A tryptophan on a beta strand is the landmark of this site, a patch of strands, helices and loop on the bacterial UPF0102 protein BWY06_02922. The binder is a 126-residue nanobody, numbered sequentially along its chain. All structures and binding effects here are computed estimates that would need testing in the laboratory.

Target, possibly one domain of the protein: MKRGRLGEELAAGHLMRAGWTLCARNWRAGRAGEIDIIAWDGDILVFVEVKTASTTRYGHPVTWVDARKQAQLAKLAELFVAQEDPVFSAMRFDVITIDAEKKPPAITHLVDAFRPDAAGRAG

Starting nanobody: QVQLQESGGGLVMTGGSLRLSCAVSGRTFDIASVAWFRQAPGKEREFVSGMLWDSGTTYSADSVKDRFTISRDKTKNTVYLQMNSLKPEDTAVYYCAAPKVYHPRKPFPPGRFDYWGQGTQVTVSS

Folding the sequences together gives this model.
């Protein structure tokens, strides 16, 4: 999907301009799903969900991630750590929203968007 | 999938220069870096030089950092290794390789590289 790839390219550029190092893109764990971007903010391993659109169909900013998606991302992060055995001081989940309808495209970066233990029940 | 194809190897006299090319094709957005490795007969494959795919940050082994330069042409998805002041000990098969995941603390062990080229022979004669 060309819109999704543009959004991920813009998100990756945003992270690199912030001084982050990209770890992986589109990391997949079989049928469990895919993480859009994994990146290093210093020693913090950050799992990034990228959303492309100006708003949800309900007219709100698309930084929201529902409880099912939060649980999926948390599981994928666990699988990534088990498989890659990375060295990190902490983990974090961020959301980046790209509004590609604006010129230039608007980027909203919600740092520490959710904590899986606190959010896994909200489903 | 990602495909890597090396070229530019050959025979060169001590003190000479060669430029290796690594053409990267396929799903290039899936790789974290490109690196050059080399393997001399009877020896283990060793890291030579690498570049982070998105940022362009480079790393080189101490044994070559003053003589070899890694660079990239993003328009052609091609990574180059410029090798100057070549020595007989540089004789090896040179491979380009790419991983899906970048680990800052463990950046270049061969076992973390998912994609490998077929290799190109570099021979440095006395």
């Amino acid at each position: 999907m060309k819109r999704g790839r543009l959004g991920e390219e813009l998100a990756a550029g945003h992270l690199m301009r912030a001084g982050w190092t990209l770890c992986a893109r589109n990391w997949r764990a079989g049928r469990a799903g895919e993480i859009d971007i994994i990146a290093w903010d210093g020693d913090i391993l950050v799992f990034v969900e990228v959303k492309t659109a100006s708003t949800t169909r309900y007219g709100h900013p698309v930084t929201w991630v529902d409880a099912r998606k939060q649980a999926q991302l948390a599981k994928l992060a666990e699988l990534f750590v088990a498989q890659e055995d990375p060295v990190f001081s902490a983990m974090r989940f961020d959301v980046i929203t790209i509004d590609a309808e604006k010129k230039p495209p608007a980027i909203t970066h919600l740092v520490d968007a959710f904590r899986p233990d606190a959010a896994g029940r909200a489903g | 999938q990602v495909q890597l194809q090396e070229s530019g190897g050959g025979l060169v006299m001590t003190g000479g220069s060669l430029r290796l090319s690594c053409a990267v094709s396929g799903r290039t957005f899936d790789i974290a870096s490109v690196a050059w490795f080399r393997q001399a007969p009877g020896k283990e494959r060793e890291f030579v030089s690498g570049m982070l795919w998105d940022s362009g940050t480079t790393y080189s082994a101490d044994s070559v950092k003053d003589r070899f330069t890694i660079s990239r042409d993003k328009t052609k998805n091609t990574v180059y290794l410029q090798m100057n002041s070549l020595k007989p000990e540089d004789t090896a098969v040179y491979y380009c390789a790419a991983p899906k995941v970048y680990h800052p603390r463990k950046p270049f062990p061969p076992g973390r590289f998912d994609y490998w080229g077929q290799g190109t022979q570099v021979t440095v004669s006395s």

Each step changes one nanobody residue in the template, the best design so far.

## Step 1: position 101

Q: Does changing valine 101 to phenylalanine make the nanobody bind less well than the template?

A: Yes, it is predicted to bind far less well, so valine stays. In CDR3, Val101 rests against the target's helical residues Phe80 and Glu84. With phenylalanine, no reliable binding arrangement emerges, suggesting that the ring is too bulky for this spot.

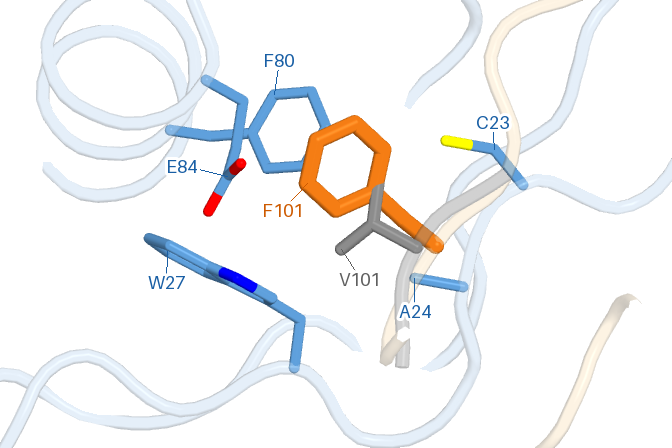
Valine 101 to phenylalanine, with the old side chain gray, the new one orange and target residues, including Phe80 and Glu84, blue. Here and below, any dashes link polar atoms that lie close in one sampled model; only those that persist from model to model count as bonds in the text.

## Step 2: position 30

Q: Would changing aspartate 30 to asparagine hurt the nanobody's grip?

A: No, predicted binding holds about steady, and the template stays. Both side chains at this CDR1 position merely graze the target's Arg25 and Asn26, so removing the charge probably costs little. The nanobody's Phe29 gains contact with Asn26, without evident benefit.

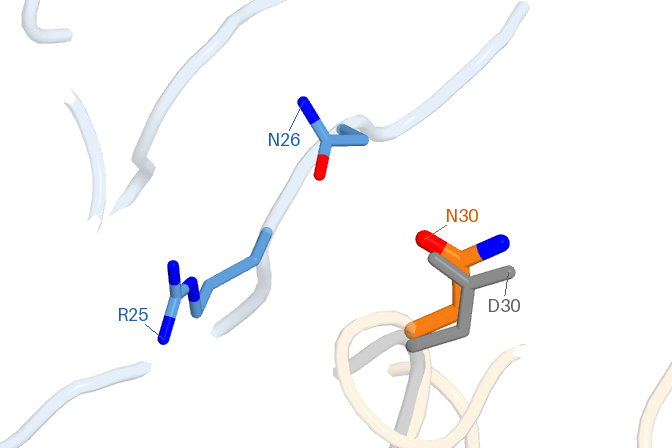
Aspartate 30 to asparagine, beside target Arg25 and Asn26.

## Step 3: position 30

Q: How does changing aspartate 30 to glutamate affect affinity?

A: Predicted affinity increases, and this variant becomes the template. Aspartate brushes the target's Arg25 and Asn26, while the longer glutamate brushes only Arg25. No salt bridge appears, and the contacts do not explain the gain.

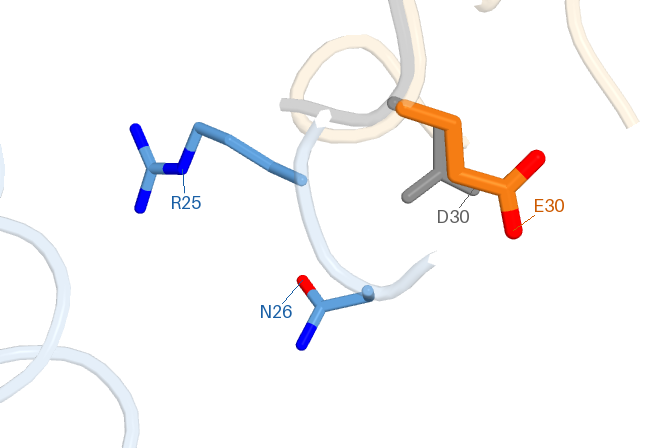
Aspartate 30 to glutamate, beside target Arg25 and Asn26.

## Step 4: position 102

Q: Is changing tyrosine 102 to glycine worth pursuing?

A: No, predicted binding is far worse, so tyrosine stays. Tyr102 in CDR3 lies against the target's Thr21, and its backbone hydrogen-bonds to Trp40 and to the backbone of Cys23. The glycine variant cannot be placed convincingly on the target. Losing the ring and loosening the backbone probably undermine this attachment to the strands.

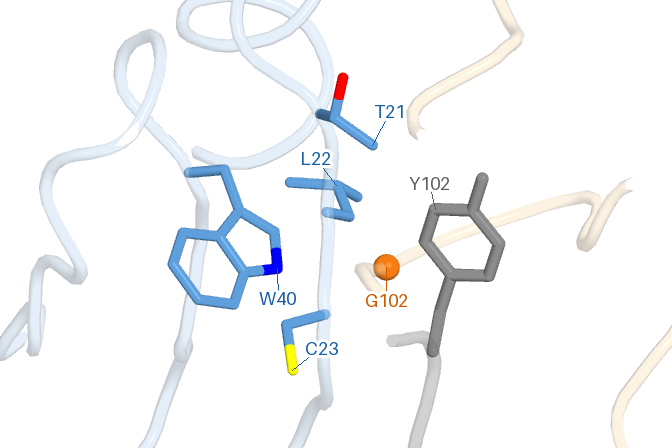
Tyrosine 102 to glycine, near target Thr21, Cys23 and Trp40.

## Step 5: position 104

Q: Is changing proline 104 to tyrosine expected to enhance or reduce affinity?

A: It is expected to reduce it greatly, and is not kept. Pro104 in CDR3 sits against the target's Trp40. Tyrosine touches both Trp40 and Thr21, but the extra contact apparently cannot replace proline's compact shape or its restraint on the backbone.

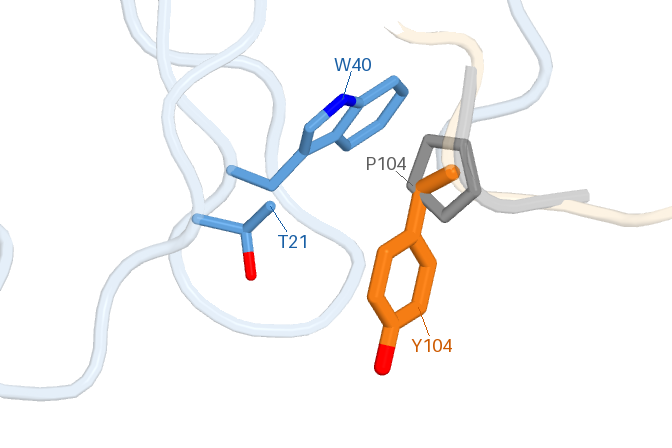
Proline 104 to tyrosine, beside target Thr21 and Trp40.

## Step 6: position 100

Q: Does changing lysine 100 to arginine tend to improve or spoil binding?

A: It seems to do neither in the prediction, so lysine stays. Lys100 in CDR3 skims the target's Cys23 and Ala24. Arginine keeps the positive charge and hydrogen-bonds to the backbone of the target's Asn26, a bond that may offer little over bonding with water.

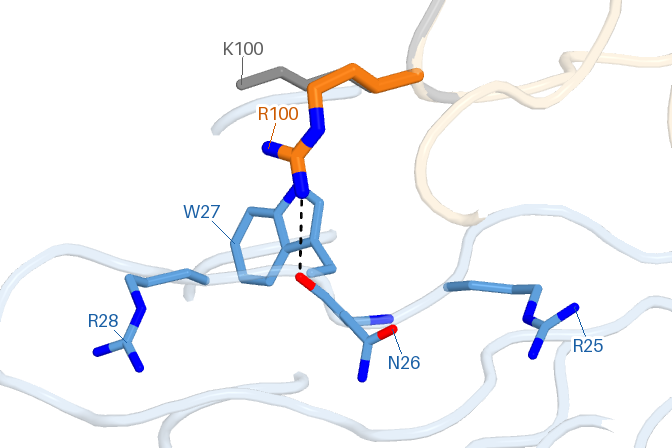
Lysine 100 to arginine, near target Arg25, Asn26, Trp27 and Arg28.

## Step 7: position 104

Q: Does changing proline 104 to glycine make the nanobody bind less well than the template?

A: Yes, predicted binding is much weaker, and proline stays. Glycine has no ring to lay against the target's Trp40, and no trustworthy complex emerges. Since both a larger and a smaller residue fare badly, proline's particular shape and stiffness probably matter.

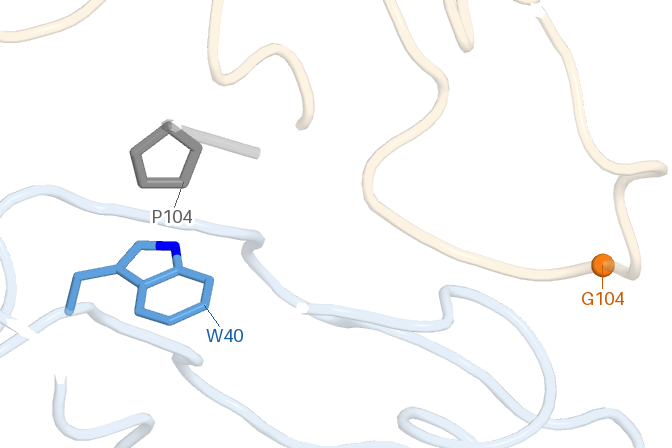
Proline 104 to glycine, with the variant laid onto the earlier design's pose beside target Trp40.

## Step 8: position 106

Q: Would changing lysine 106 to aspartate hurt the nanobody's grip?

A: No, it is predicted to improve it, and this variant becomes the template. Lys106 in CDR3 forms a salt bridge with the target's Asp85 and a hydrogen bond to its backbone; aspartate makes no lasting contact. The nanobody's Arg112 also loses its salt bridge and hydrogen bond to the target's Glu84, while Tyr102 gains packing against the target's Cys23. The loop may settle better against the strands, though the contacts explain the gain only partly.

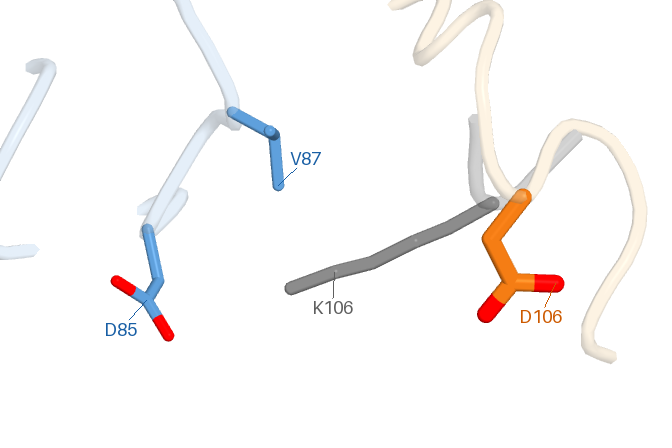
Lysine 106 to aspartate, near target Asp85 and Val87.

## Step 9: position 99

Q: How does changing proline 99 to alanine affect affinity?

A: Computed affinity increases, and Ala99 joins Glu30 and Asp106 in the template. Neither proline nor alanine keeps contact with the target from this spot near the start of CDR3, so contacts give no explanation. A freer backbone may let the loop sit more comfortably.

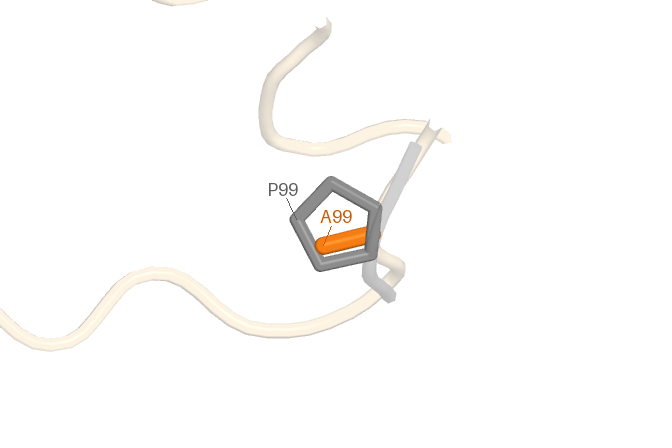
Proline 99 to alanine, with no target residue close enough to be drawn.

## Step 10: position 105

Q: Is changing arginine 105 to glycine worth pursuing?

A: No, it is predicted to bind worse, so arginine stays. Arg105 in CDR3 leans on Val87 in a target loop, whereas glycine makes no sustained contact. The loss may reflect missing side-chain packing, a floppier CDR3, or both.

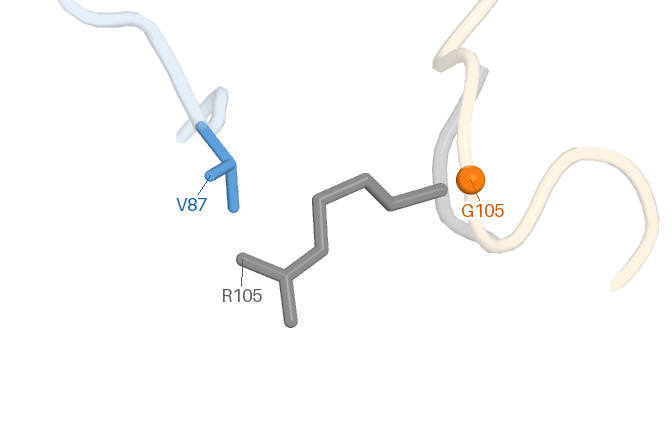
Arginine 105 to glycine, beside target Val87.

## Step 11: position 55

Q: Is changing serine 55 to isoleucine expected to enhance or reduce affinity?

A: It is expected to reduce it, and serine stays. Ser55 in CDR2 only grazes the target's helical Met16. Isoleucine presses against Met16, and the nanobody's Asp54 no longer lies near the like-charged target Glu9. Both shifts look favorable, so the contacts do not account for the loss. The branched side chain may disturb CDR2.

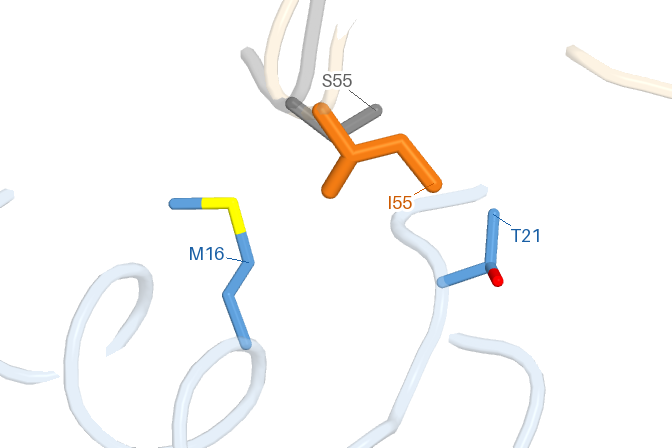
Serine 55 to isoleucine, near target Met16 and Thr21.

## Step 12: position 30

Q: Does changing glutamate 30 to serine tend to improve or spoil binding?

A: It seems to do neither in the prediction, so glutamate stays. In this template Glu30 lightly touches the target's Arg25 and Asn26, and serine just Arg25. A small neutral residue does about as well, which argues against charge as the source of glutamate's earlier gain.

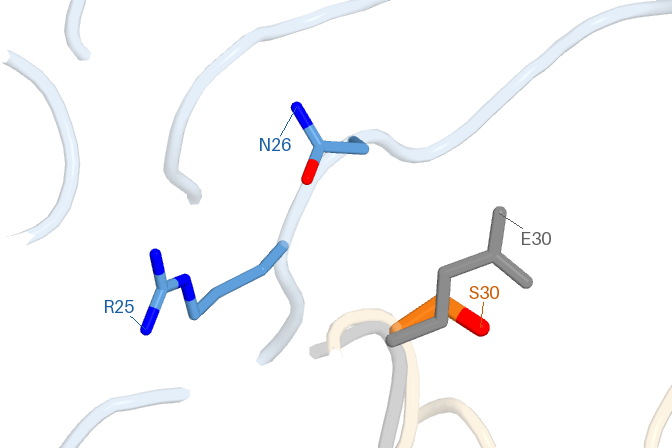
Glutamate 30 to serine, beside target Arg25 and Asn26.

## Step 13: position 29

Q: Does changing phenylalanine 29 to tyrosine make the nanobody bind less well than the template?

A: No, it is predicted to bind about as well, and the template stays. Phe29 in CDR1 nestles against the target's Arg5 and Asn26. Tyrosine keeps both contacts and adds a hydrogen bond to Arg5, suggesting that the shared ring matters more than the new bond.

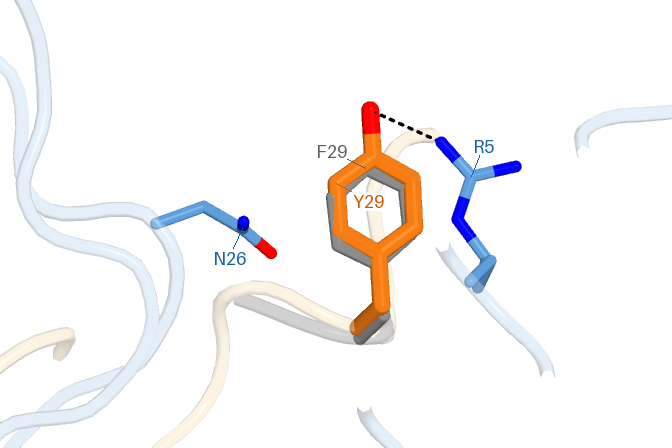
Phenylalanine 29 to tyrosine, beside target Arg5 and Asn26.

## Step 14: position 103

Q: Would changing histidine 103 to tryptophan hurt the nanobody's grip?

A: Yes, it is predicted to weaken binding sharply, so histidine stays. His103 in CDR3 fits against the target's Glu84 and Pro86 and hydrogen-bonds to Glu84. Tryptophan still touches both but loses the bond, probably because its larger ring cannot position a donor the same way.

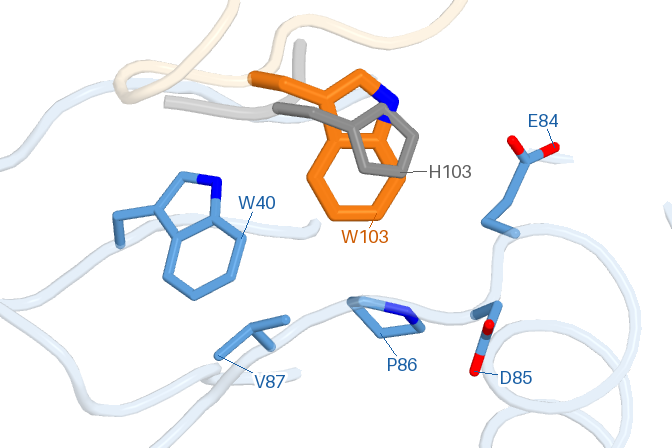
Histidine 103 to tryptophan, near target Trp40, Glu84 and Pro86.

## Step 15: position 29

Q: How does changing phenylalanine 29 to histidine affect affinity?

A: There is no discernible effect on predicted affinity, and phenylalanine stays. Like tyrosine, histidine preserves the contacts with the target's Arg5 and Asn26 and adds a hydrogen bond to Arg5. This position appears to accept several flat rings.

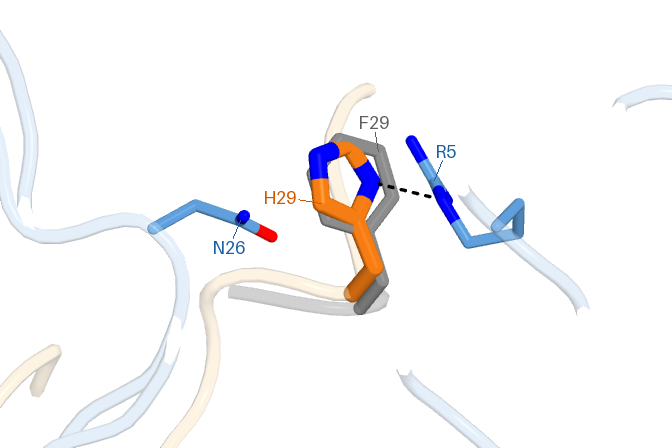
Phenylalanine 29 to histidine, beside target Arg5 and Asn26.

## The resulting design

The best design carries aspartate 30 to glutamate, proline 99 to alanine and lysine 106 to aspartate. It is predicted to bind far better than the starting nanobody, with a confidently modelled interface.

Final nanobody: QVQLQESGGGLVMTGGSLRLSCAVSGRTFEIASVAWFRQAPGKEREFVSGMLWDSGTTYSADSVKDRFTISRDKTKNTVYLQMNSLKPEDTAVYYCAAAKVYHPRDPFPPGRFDYWGQGTQVTVSS

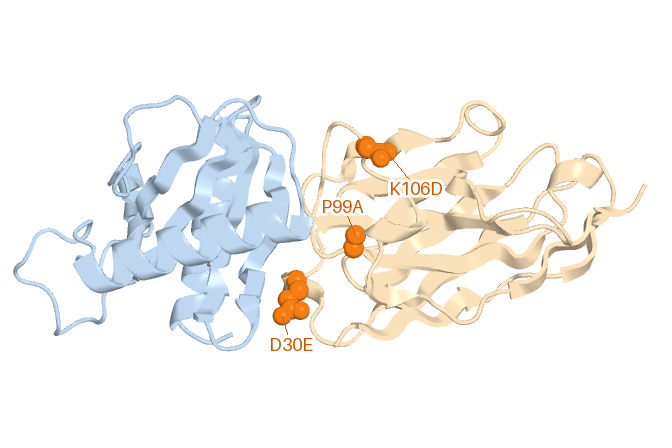
The whole final complex, with the target pale blue, the nanobody pale orange and side chains that differ from the start as orange spheres.

## What this target wants

The predictions favor an interface carried by CDR3 positions 101 to 105. That means compact Val101 against the target's Phe80 and Glu84, and aromatic Tyr102 along its Thr21 and Cys23. It also means His103 hydrogen-bonded to target Glu84, rigid Pro104 against Trp40, and the long Arg105 side chain on Val87.

Outside CDR3, the nanobody's Asp54 pairs with target Arg25 and touches Met16 and Leu22, though its importance is untested. Position 29 accepts phenylalanine, tyrosine or histidine against target Arg5 and Asn26. At the margins, the predictions favor alanine at 99, aspartate over lysine at 106, and glutamate or serine at 30.

They disfavor larger rings at 101, 103 and 104, glycine at 102, 104 and 105, and isoleucine at 55. Added hydrogen bonds at 29 and 100 bring no predicted gain, so preserving the fit of the central loop appears to matter more than adding contacts around it.